Interviewer: The target is a tetratricopeptide repeat protein from Pseudomonadota: MPTENVIQKSAALRGKGKFDDAIELIERSIHNIDPDTKVIAWLEAFRAAKEKGDQALTRKYAELVASEEPDMPSVQDYL

The starting antibody Fv, with heavy (HC) and light (LC) chains each numbered sequentially, is: VH: EVQLQQSGADLVKPGASVKLSCTASGFTNTYSINHWVKQRPEQGLEWIGRIIPNLGSTKYDPKFQGKATITTDTSSNTAYLQLSSLTSEDTAVYYCASLIISPRGNRLYWGQGTSVTVSS VL: DIQMTQSPASLSASVGETVTITCRASGNINGFLAWYQQKQGKSPQLLVYSASNLADGVPSRFSGSGSGTQYSLKINSLQPEDFGSYYCQHYNRNPETFGGGTKLEIK

The predicted pose of the binder on its target:
Amino acid sequence: MPTENVIQKSAALRGKGKFDDAIELIERSIHNIDPDTKVIAWLEAFRAAKEKGDQALTRKYAELVASEEPDMPSVQDYL
Amino acid sequence: EVQLQQSGADLVKPGASVKLSCTASGFTNTYSINHWVKQRPEQGLEWIGRIIPNLGSTKYDPKFQGKATITTDTSSNTAYLQLSSLTSEDTAVYYCASLIISPRGNRLYWGQGTSVTVSS
Amino acid sequence: DIQMTQSPASLSASVGETVTITCRASGNINGFLAWYQQKQGKSPQLLVYSASNLADGVPSRFSGSGSGTQYSLKINSLQPEDFGSYYCQHYNRNPETFGGGTKLEIK
């Protein structure tokens, strides 16, 4: 649905190397995001955690993405 | 501007299959969620299912399990709805609708609809 | 699966009147509810999302409200262009079911 562009804002923060800010934006917004869009939001948090090099956070968000898409190749290696 | 262009009307025989297309234009390299909706003549809207092209993730209403198959070709920004084992109950207009996640915000766009007529 | 019960199924009203259309969900949908307008022979168009947010370009005479399982669309001061069919839809989980629709006709 039309909503605040949290996902694109998070991706922009990630592109600037502001990984913690990108993840925090997703986390504080997730309760207002519908289920289909939520899986895309978790994918952005996964990407930020991975680019930060934080293995624990990368696994956390890989698991959240995989709960909706178990076979997604980009997260499989981090489960 | 984003546009969803659907394939043209189909007249098909019972027992056949049909594959409808929905091509998005006017955006680049972003996430989307593509939905399919059925409307029988003078009836309401029925949600068929959706696909998240970036994930390949599909979900269907149980009423359409085995009837409908949603796929995508991400290189052409095209989603497909395949309907199998057609009967008169499948005569309807089929809409695609896509949520496009873009820098300006998330927006929902509708295709123009595709009429499918199943007749003997 | 969550069922959406929309009422009334049809409604006659005059230009200038105020009307209200309701949807009841069989379970909590957490405000993830949309309203659509569909004119004869046209694609549906989004009016309201997240229960109460107007889509871009929608006149302020439209308003959505509700929470939990009870939701309403209100149209103040009906205009000739408002006649058509209206649908609610939840998107709290799959399947994302529509209400049965309301046909709004000129009295």
């Amino acid at each position: 649905m039309p909503t605040e562009n949290v996902i694109q804002k998070s991706a922009a923060l990630r592109g600037k190397g502001k990984f913690d800010d990108a993840i925090e934006l997703i986390e504080r917004s997730i309760h207002n995001i519908d289920p289909d869009t939520k899986v895309i939001a978790w994918l952005e948090a996964f990407r930020a955690a991975k680019e930060k090099g934080d293995q624990a956070l990368t696994r956390k968000y890989a698991e959240l993405v995989a709960s909706e898409e178990p076979d997604m190749p980009s997260v499989q290696d981090y489960l | 501007e984003v546009q969803l262009q659907q394939s043209g009307a189909d007249l098909v025989k019972p027992g056949a299959s049909v594959k409808l297309s929905c091509t998005a234009s006017g955006f680049t390299n972003t996430y989307s969620i593509n939905h399919w909706v059925k409307q029988r003549p003078e009836q309401g809207l029925e949600w068929i299912g959706r696909i998240i092209p970036n994930l390949g993730s599909t979900k269907y209403d149980p009423k359409f399990q085995g009837k409908a198959t949603i796929t995508t070709d991400t290189s052409s920004n095209t989603a497909y709805l395949q309907l199998s084992s057609l009967t008169s109950e499948d005569t309807a207009v089929y809409y695609c609708a896509s949520l496009i996640i873009s820098p300006r915000g998330n927006r929902l766009y509708w295709g123009q609809g595709t009429s499918v007529t199943v007749s003997s | 699966d969550i069922q959406m019960t929309q009422s009334p199924a049809s409604l006659s009203a005059s230009v200038g009147e105020t009307v209200t259309i309701t949807c009841r969900a069989s379970g909590n949908i957490n405000g993830f509810l949309a309203w659509y307008q569909q004119k004869q022979g046209k694609s549906p168009q989004l009016l309201v999302y997240s229960a109460s947010n107007l889509a871009d370009g929608v006149p302020s005479r439209f308003s959505g409200s509700g929470s939990g399982t009870q939701y309403s669309l209100k149209i103040n001061s009906l205009q000739p262009e408002d006649f058509g069919s209206y649908y609610c839809q939840h998107y709290n989980r799959n399947p994302e079911t529509f209400g049965g629709g309301t046909k709004l006709e000129i009295k």

All structures and binding effects here are computed, not measured.

Interviewer: The first mutant combines HC S57A, I101L and G105K with LC N94Y. HC Ser57 hydrogen-bonds to target Glu69, and HC Ile101 rests against target Ile7, Gln8 and Ile40; the other two only graze the target. What is the predicted consequence for binding?

Designer: Enhanced binding, making this the running best. LC Tyr94 lies against target Pro35 and Asp36 and hydrogen-bonds to both. HC Ala57 still touches target Glu69, HC Lys105 meets target Thr3, and HC Leu101 trades the old contacts for a backbone bond to target Asn5. The tyrosine's reach may help, but no mutation can be credited alone.

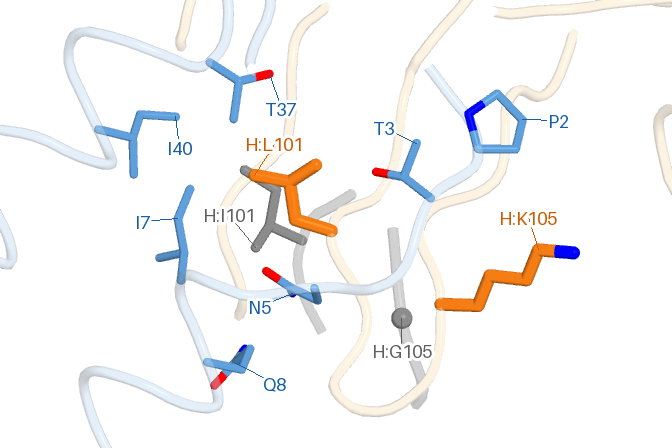
HC I101L and G105K near target Thr3, Asn5, Ile7 and Gln8, with old side chains gray, new ones orange and target residues blue. The close-ups each come from a single predicted structure, whose polar contacts are dashed; a bond that most other predictions lack is treated as absent in the text.

Interviewer: LC Tyr49 covers target Met1, Pro2 and Thr3 and hydrogen-bonds to the Pro2 backbone. What would you anticipate from LC Y49F?

Designer: Essentially no change in predicted binding, so the running best stays. Phenylalanine loses the bond but covers the same residues, suggesting that the ring matters more than the hydroxyl.

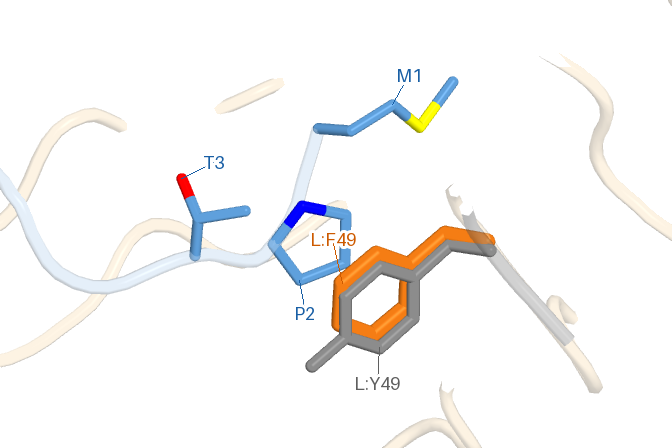
LC Y49F beside target Met1, Pro2 and Thr3.

Interviewer: Next come HC R50S, S102T and K105L with LC R93T. HC Arg50 forms salt bridges with target Asp36 and Glu69, HC Ser102 bonds through its backbone to target Asn5, HC Lys105 touches target Thr3, and LC Arg93 grazes target Pro35. Does the modelled complex tighten or loosen?

Designer: It loosens, and the mutant is dropped. HC Thr102 keeps the backbone bond, but HC Leu105 only skims the target, and HC Ser50 and LC Thr93 make no lasting contact. Losing the salt bridges is a plausible cause, though not isolated here.

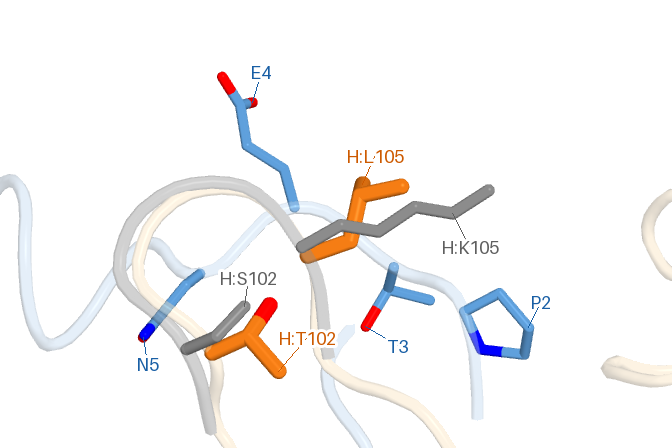
HC K105L and S102T near target Pro2, Thr3, Glu4 and Asn5.

Interviewer: HC Tyr31 leans on target Ile40 and hydrogen-bonds to target Arg47. Does HC Y31S raise, lower or preserve predicted binding?

Designer: It lowers it, so tyrosine stays. Serine loses both contacts, probably because it is too short to reach that helix.

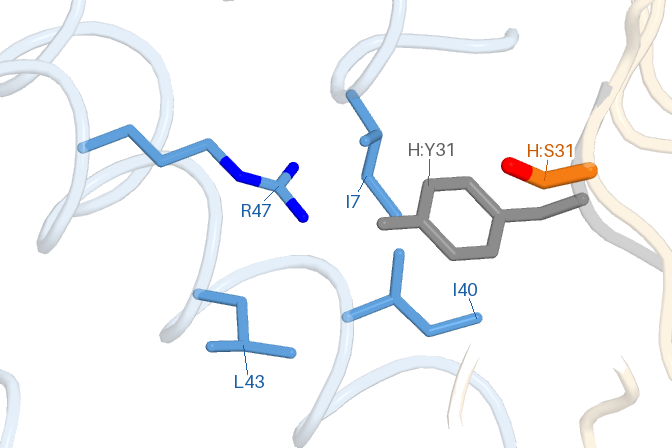
HC Y31S with target Ile7, Ile40, Leu43 and Arg47.

Interviewer: HC R50K keeps the positive charge that pairs with target Asp36 and Glu69. Which way does predicted binding move?

Designer: Sharply downward. Lysine only brushes target Asp36 and forms neither salt bridge. Charge alone seems insufficient: arginine's longer reach and broad guanidinium group probably let it engage both acids.

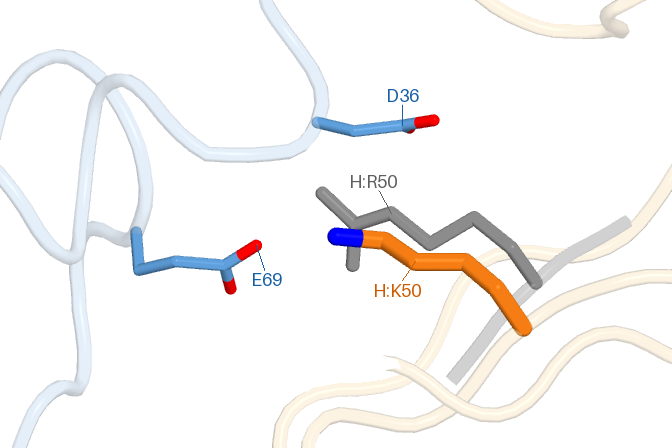
HC R50K with target Asp36 and Glu69.

Interviewer: Consider HC I52L, L101V, N106S and R107N. In the HC, Ile52 contacts target Ile40, Leu101 bonds to target Asn5, Asn106 bonds to target Thr3, and Arg107 grazes target Pro2. Would you expect weaker binding than the running best?

Designer: Yes, much weaker binding is expected. HC Leu52 loses target Ile40, HC Val101 shifts its backbone bond to target Gln8, HC Ser106 keeps one bond to target Thr3, and HC Asn107 sits clear. Poorer hydrophobic fit and a disturbed CDR-H3 could both contribute.

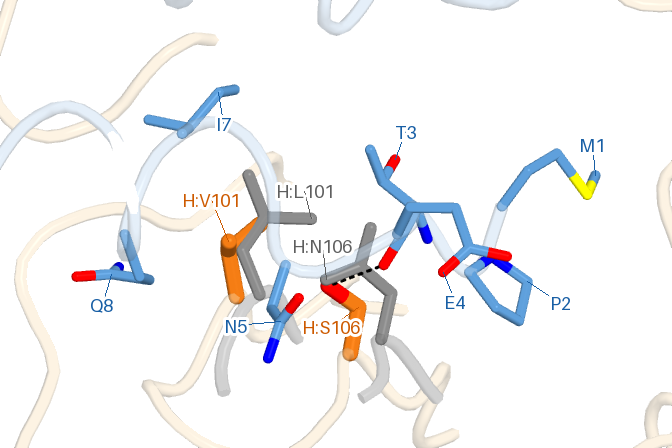
HC N106S and L101V along target Met1 to Asn5, Ile7 and Gln8.

Interviewer: HC I52P alone replaces that contact with target Ile40. What is the predicted effect?

Designer: Greatly reduced binding, with no reliable placement of the antibody. Proline restricts the backbone and lacks an amide hydrogen, so it may distort CDR-H2.

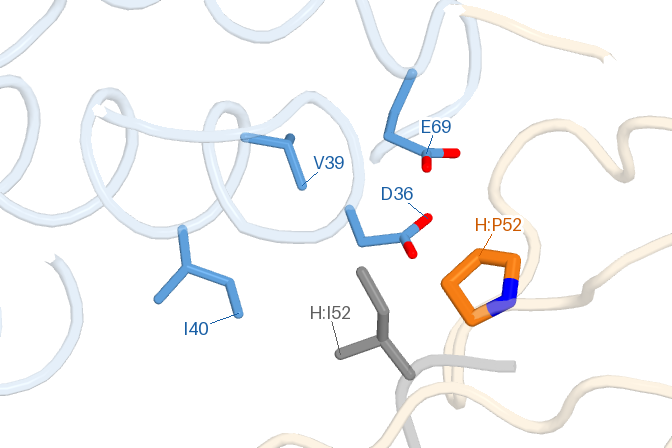
HC I52P with target Asp36, Val39, Ile40 and Glu69.

Interviewer: LC Gly31 has no lasting contact with the target. What would you anticipate from LC G31N?

Designer: A predicted improvement, and it becomes the running best. Asparagine makes no lasting contact either. Elsewhere, HC Arg104 gains a backbone bond to target Asn5 and LC Ala34 meets target Met1, while a couple of other contacts fade. The effect may be indirect; the contacts don't explain it.

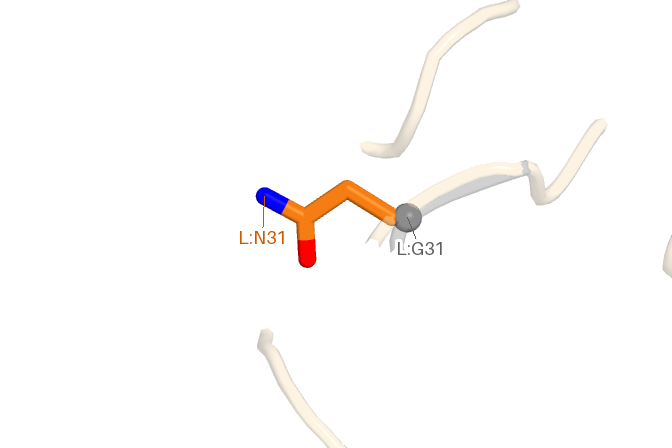
LC G31N, with no target residue close enough to draw.

Interviewer: HC Arg104 now pairs backbone to backbone with target Asn5. Does HC R104V tighten or loosen the modelled complex?

Designer: Neither, so arginine stays. Valine keeps that bond and adds a backbone bond to target Gln8. Main-chain bonding probably depends little on which of these side chains is present.

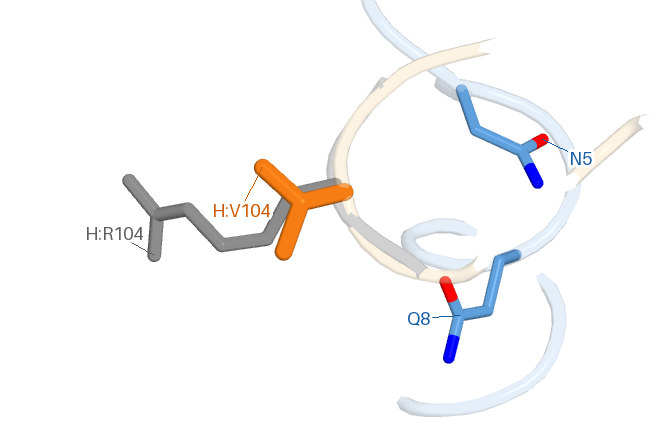
HC R104V with target Asn5 and Gln8.

Interviewer: Take HC H35N with LC A34F, Y49I and N92L. LC Ala34 and Tyr49 both touch target Met1, while HC His35 grazes target Asp36 and LC Asn92 grazes target Pro35. Is predicted binding raised, lowered or preserved?

Designer: Lowered greatly. LC Leu92 still grazes target Pro35, but the other three make no lasting contact. Adding bulk at LC 34 while removing the ring at LC 49 may spoil the seat for the target's N-terminus.

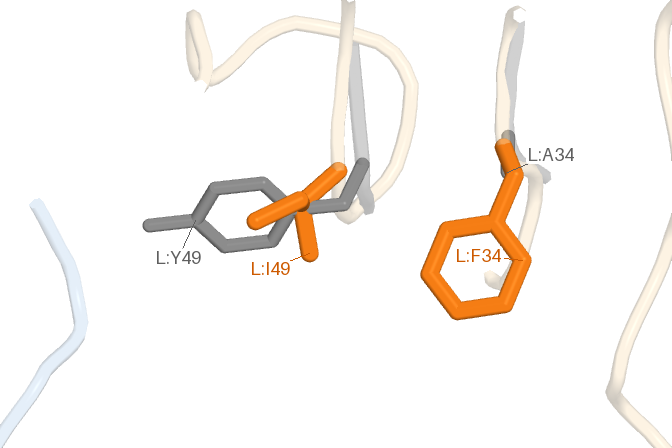
LC Y49I and A34F, with the old binder laid onto the new pose and no target residue close enough to draw.

Interviewer: Now HC I33P, I52T and S102R with LC Y91I. HC Ile33, Ile52 and Ser102 contact target Asp36, Ile40 and Asn5 respectively, and LC Tyr91 touches target Met1 and Asp34. Where does predicted binding go?

Designer: Steeply downward, and the model finds no dependable arrangement. Several contact points change together, so the cause is unresolved.

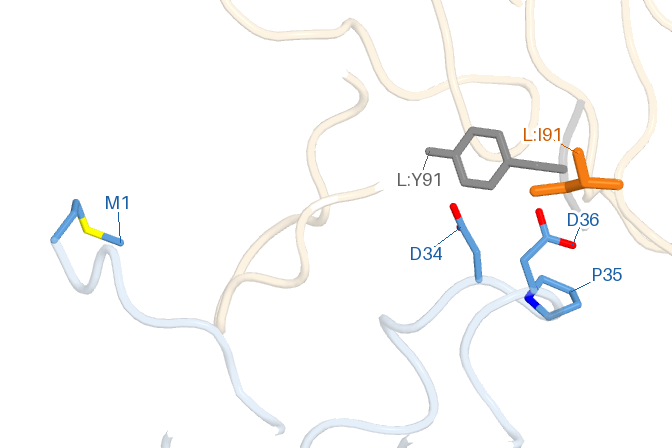
LC Y91I with target Met1, Asp34, Pro35 and Asp36.

Interviewer: What about HC Y31R, I33G, A57N and N106L? The old residues meet target Ile40 and Arg47, Asp36, Glu69, and Thr3 and Asn5, in that order. Would you expect weaker binding?

Designer: Yes, far weaker is expected, again without a trustworthy pose. HC Arg31 might repel target Arg47, and leucine cannot make asparagine's side-chain hydrogen bond, but neither idea is tested separately.

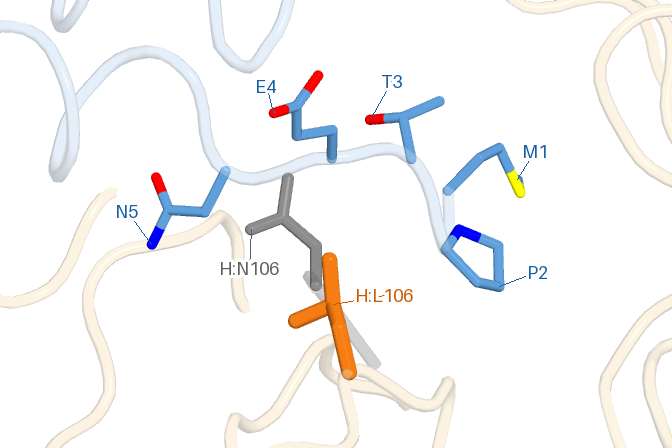
HC N106L near target Met1 to Asn5, with the mutant laid onto the earlier design's pose.

Interviewer: LC Asn92 only skims target Pro35. What is the predicted consequence of LC N92Y?

Designer: Essentially unaltered binding, so it isn't kept. Tyrosine also just skims that proline, suggesting a peripheral position where extra bulk finds little to hold.

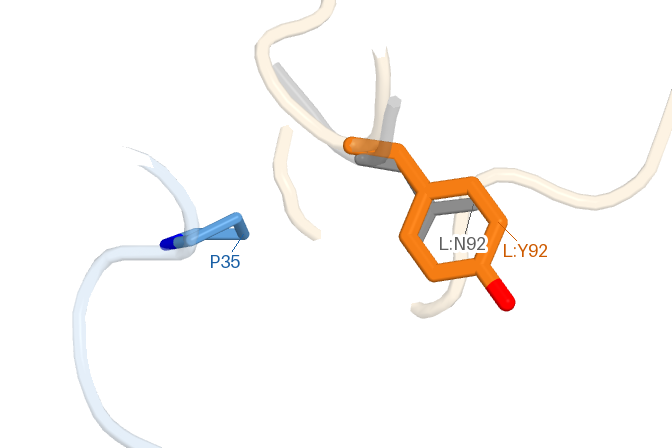
LC N92Y beside target Pro35.

Interviewer: HC Ile33 sits against target Asp36. What would you anticipate from HC I33V?

Designer: An improvement in predicted binding, giving a new running best. Valine keeps the same contact with one carbon fewer. It may fit more comfortably beside the aspartate, though the contacts show no clear reason.

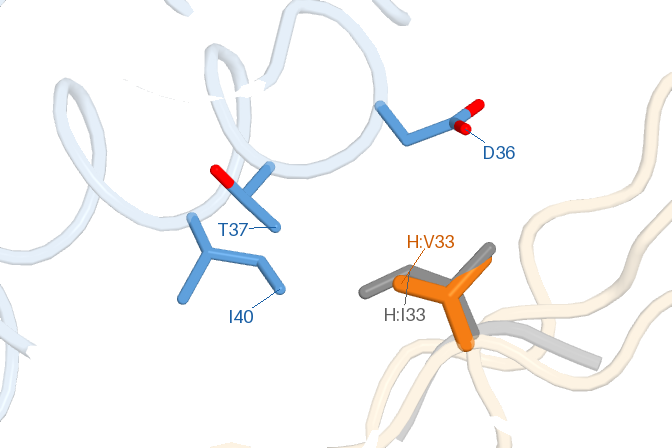
HC I33V with target Asp36, Thr37 and Ile40.

Interviewer: Next are HC R50L, I52V and R104H with LC Y91L. The HC residues hold target Asp36 and Glu69, Ile40, and Asn5 respectively; LC Tyr91 touches target Met1 and Pro35. Does the modelled complex tighten or loosen?

Designer: It loosens greatly, and the antibody docks differently. HC Leu50 and Val52 lose contact, HC His104 meets target Asp20 and Glu24, and the LC Leu91 backbone bonds to target Arg59. Removing several anchors together probably undermines the original pose.

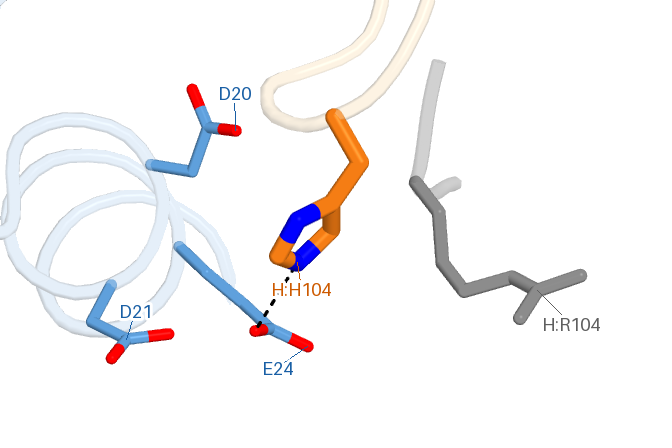
HC R104H near target Asp20, Asp21 and Glu24, with the old binder laid onto the new pose.

Interviewer: HC I52Y puts a ring where isoleucine meets target Ile40. Does that raise, lower or preserve predicted binding?

Designer: It lowers it. Yet tyrosine touches target Asp36, Val39, Ile40 and Glu69 and bonds to the Asp36 backbone. The added contacts don't explain the decline; perhaps this spot suits isoleucine's particular shape.

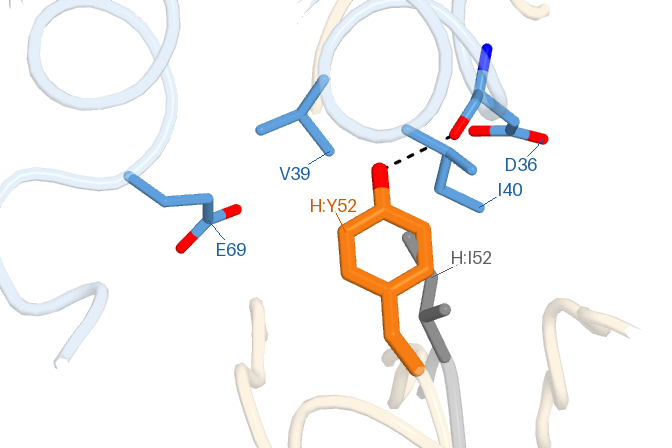
HC I52Y with target Asp36, Val39, Ile40 and Glu69.

Interviewer: LC Y49R replaces the ring covering target Met1, Pro2 and Thr3. Which direction does predicted binding move?

Designer: Downward. Arginine gains a salt bridge to target Asp34 but leaves those residues, and CDR-H3 loses bonds to target Asn5. Since phenylalanine is tolerated, aromatic packing seems worth more here than the charge pair.

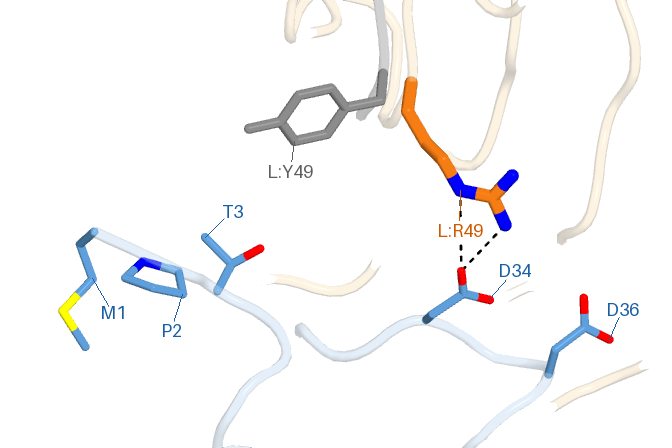
LC Y49R with target Met1, Pro2, Thr3, Asp34 and Asp36.

Interviewer: HC Leu108 lies against target Met1. Would you expect HC L108S to bind less well than the running best?

Designer: Yes, far weaker binding is expected. Serine loses the methionine, as does LC Ala34. A small polar residue probably leaves a gap in the hydrophobic pocket around it.

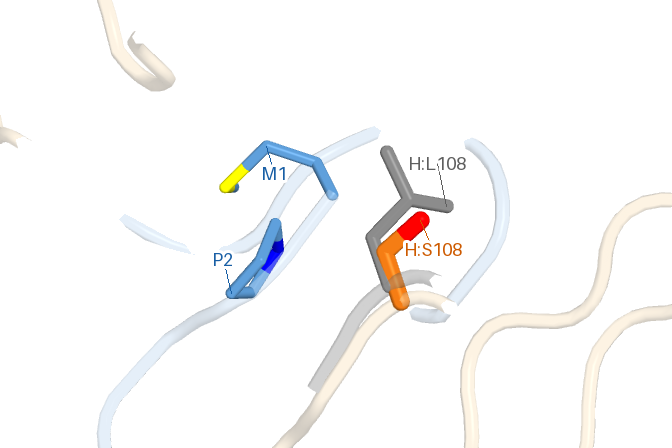
HC L108S with target Met1 and Pro2.

Interviewer: Which design is best overall?

Designer: The one carrying HC I33V, S57A, I101L and G105K with LC G31N and N94Y. It has a confident modelled interface and is predicted to bind far better than the start: VH: EVQLQQSGADLVKPGASVKLSCTASGFTNTYSVNHWVKQRPEQGLEWIGRIIPNLGATKYDPKFQGKATITTDTSSNTAYLQLSSLTSEDTAVYYCASLILSPRKNRLYWGQGTSVTVSS VL: DIQMTQSPASLSASVGETVTITCRASGNINNFLAWYQQKQGKSPQLLVYSASNLADGVPSRFSGSGSGTQYSLKINSLQPEDFGSYYCQHYNRYPETFGGGTKLEIK

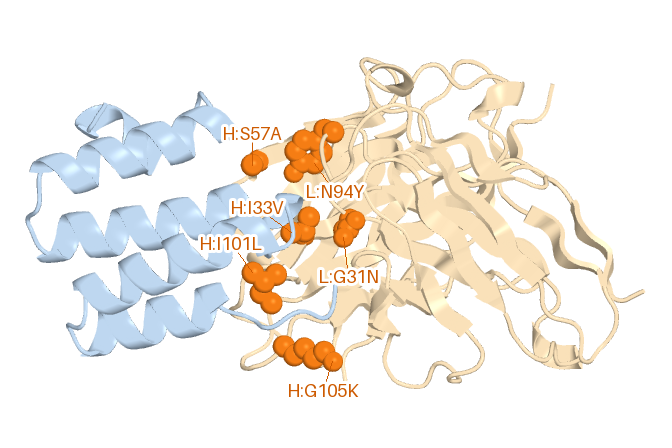
The final complex, with the target pale blue, the binder pale orange and side chains that differ from the start as orange spheres.

Interviewer: What does this target want from a binder?

Designer: The predictions favor a hydrophobic seat for target Met1 and Pro2, with leucine at HC 108 and an aromatic ring at LC 49, alongside CDR-H3 backbone bonds to target Thr3 and Asn5. They favor arginine at HC 50 for target Asp36 and Glu69, with compact valine at HC 33 nearby. Target Ile40 is best met by HC Ile52 and HC Tyr31, which also bonds to target Arg47. LC Tyr94 bonds to target Asp36, though its benefit is not isolated, and LC Asn31 seems to help indirectly. HC 104 and LC 92 show some tolerance. The predictions argue against lysine at HC 50, proline or tyrosine at HC 52, serine at HC 31 or 108, and trading the LC 49 ring for a charge.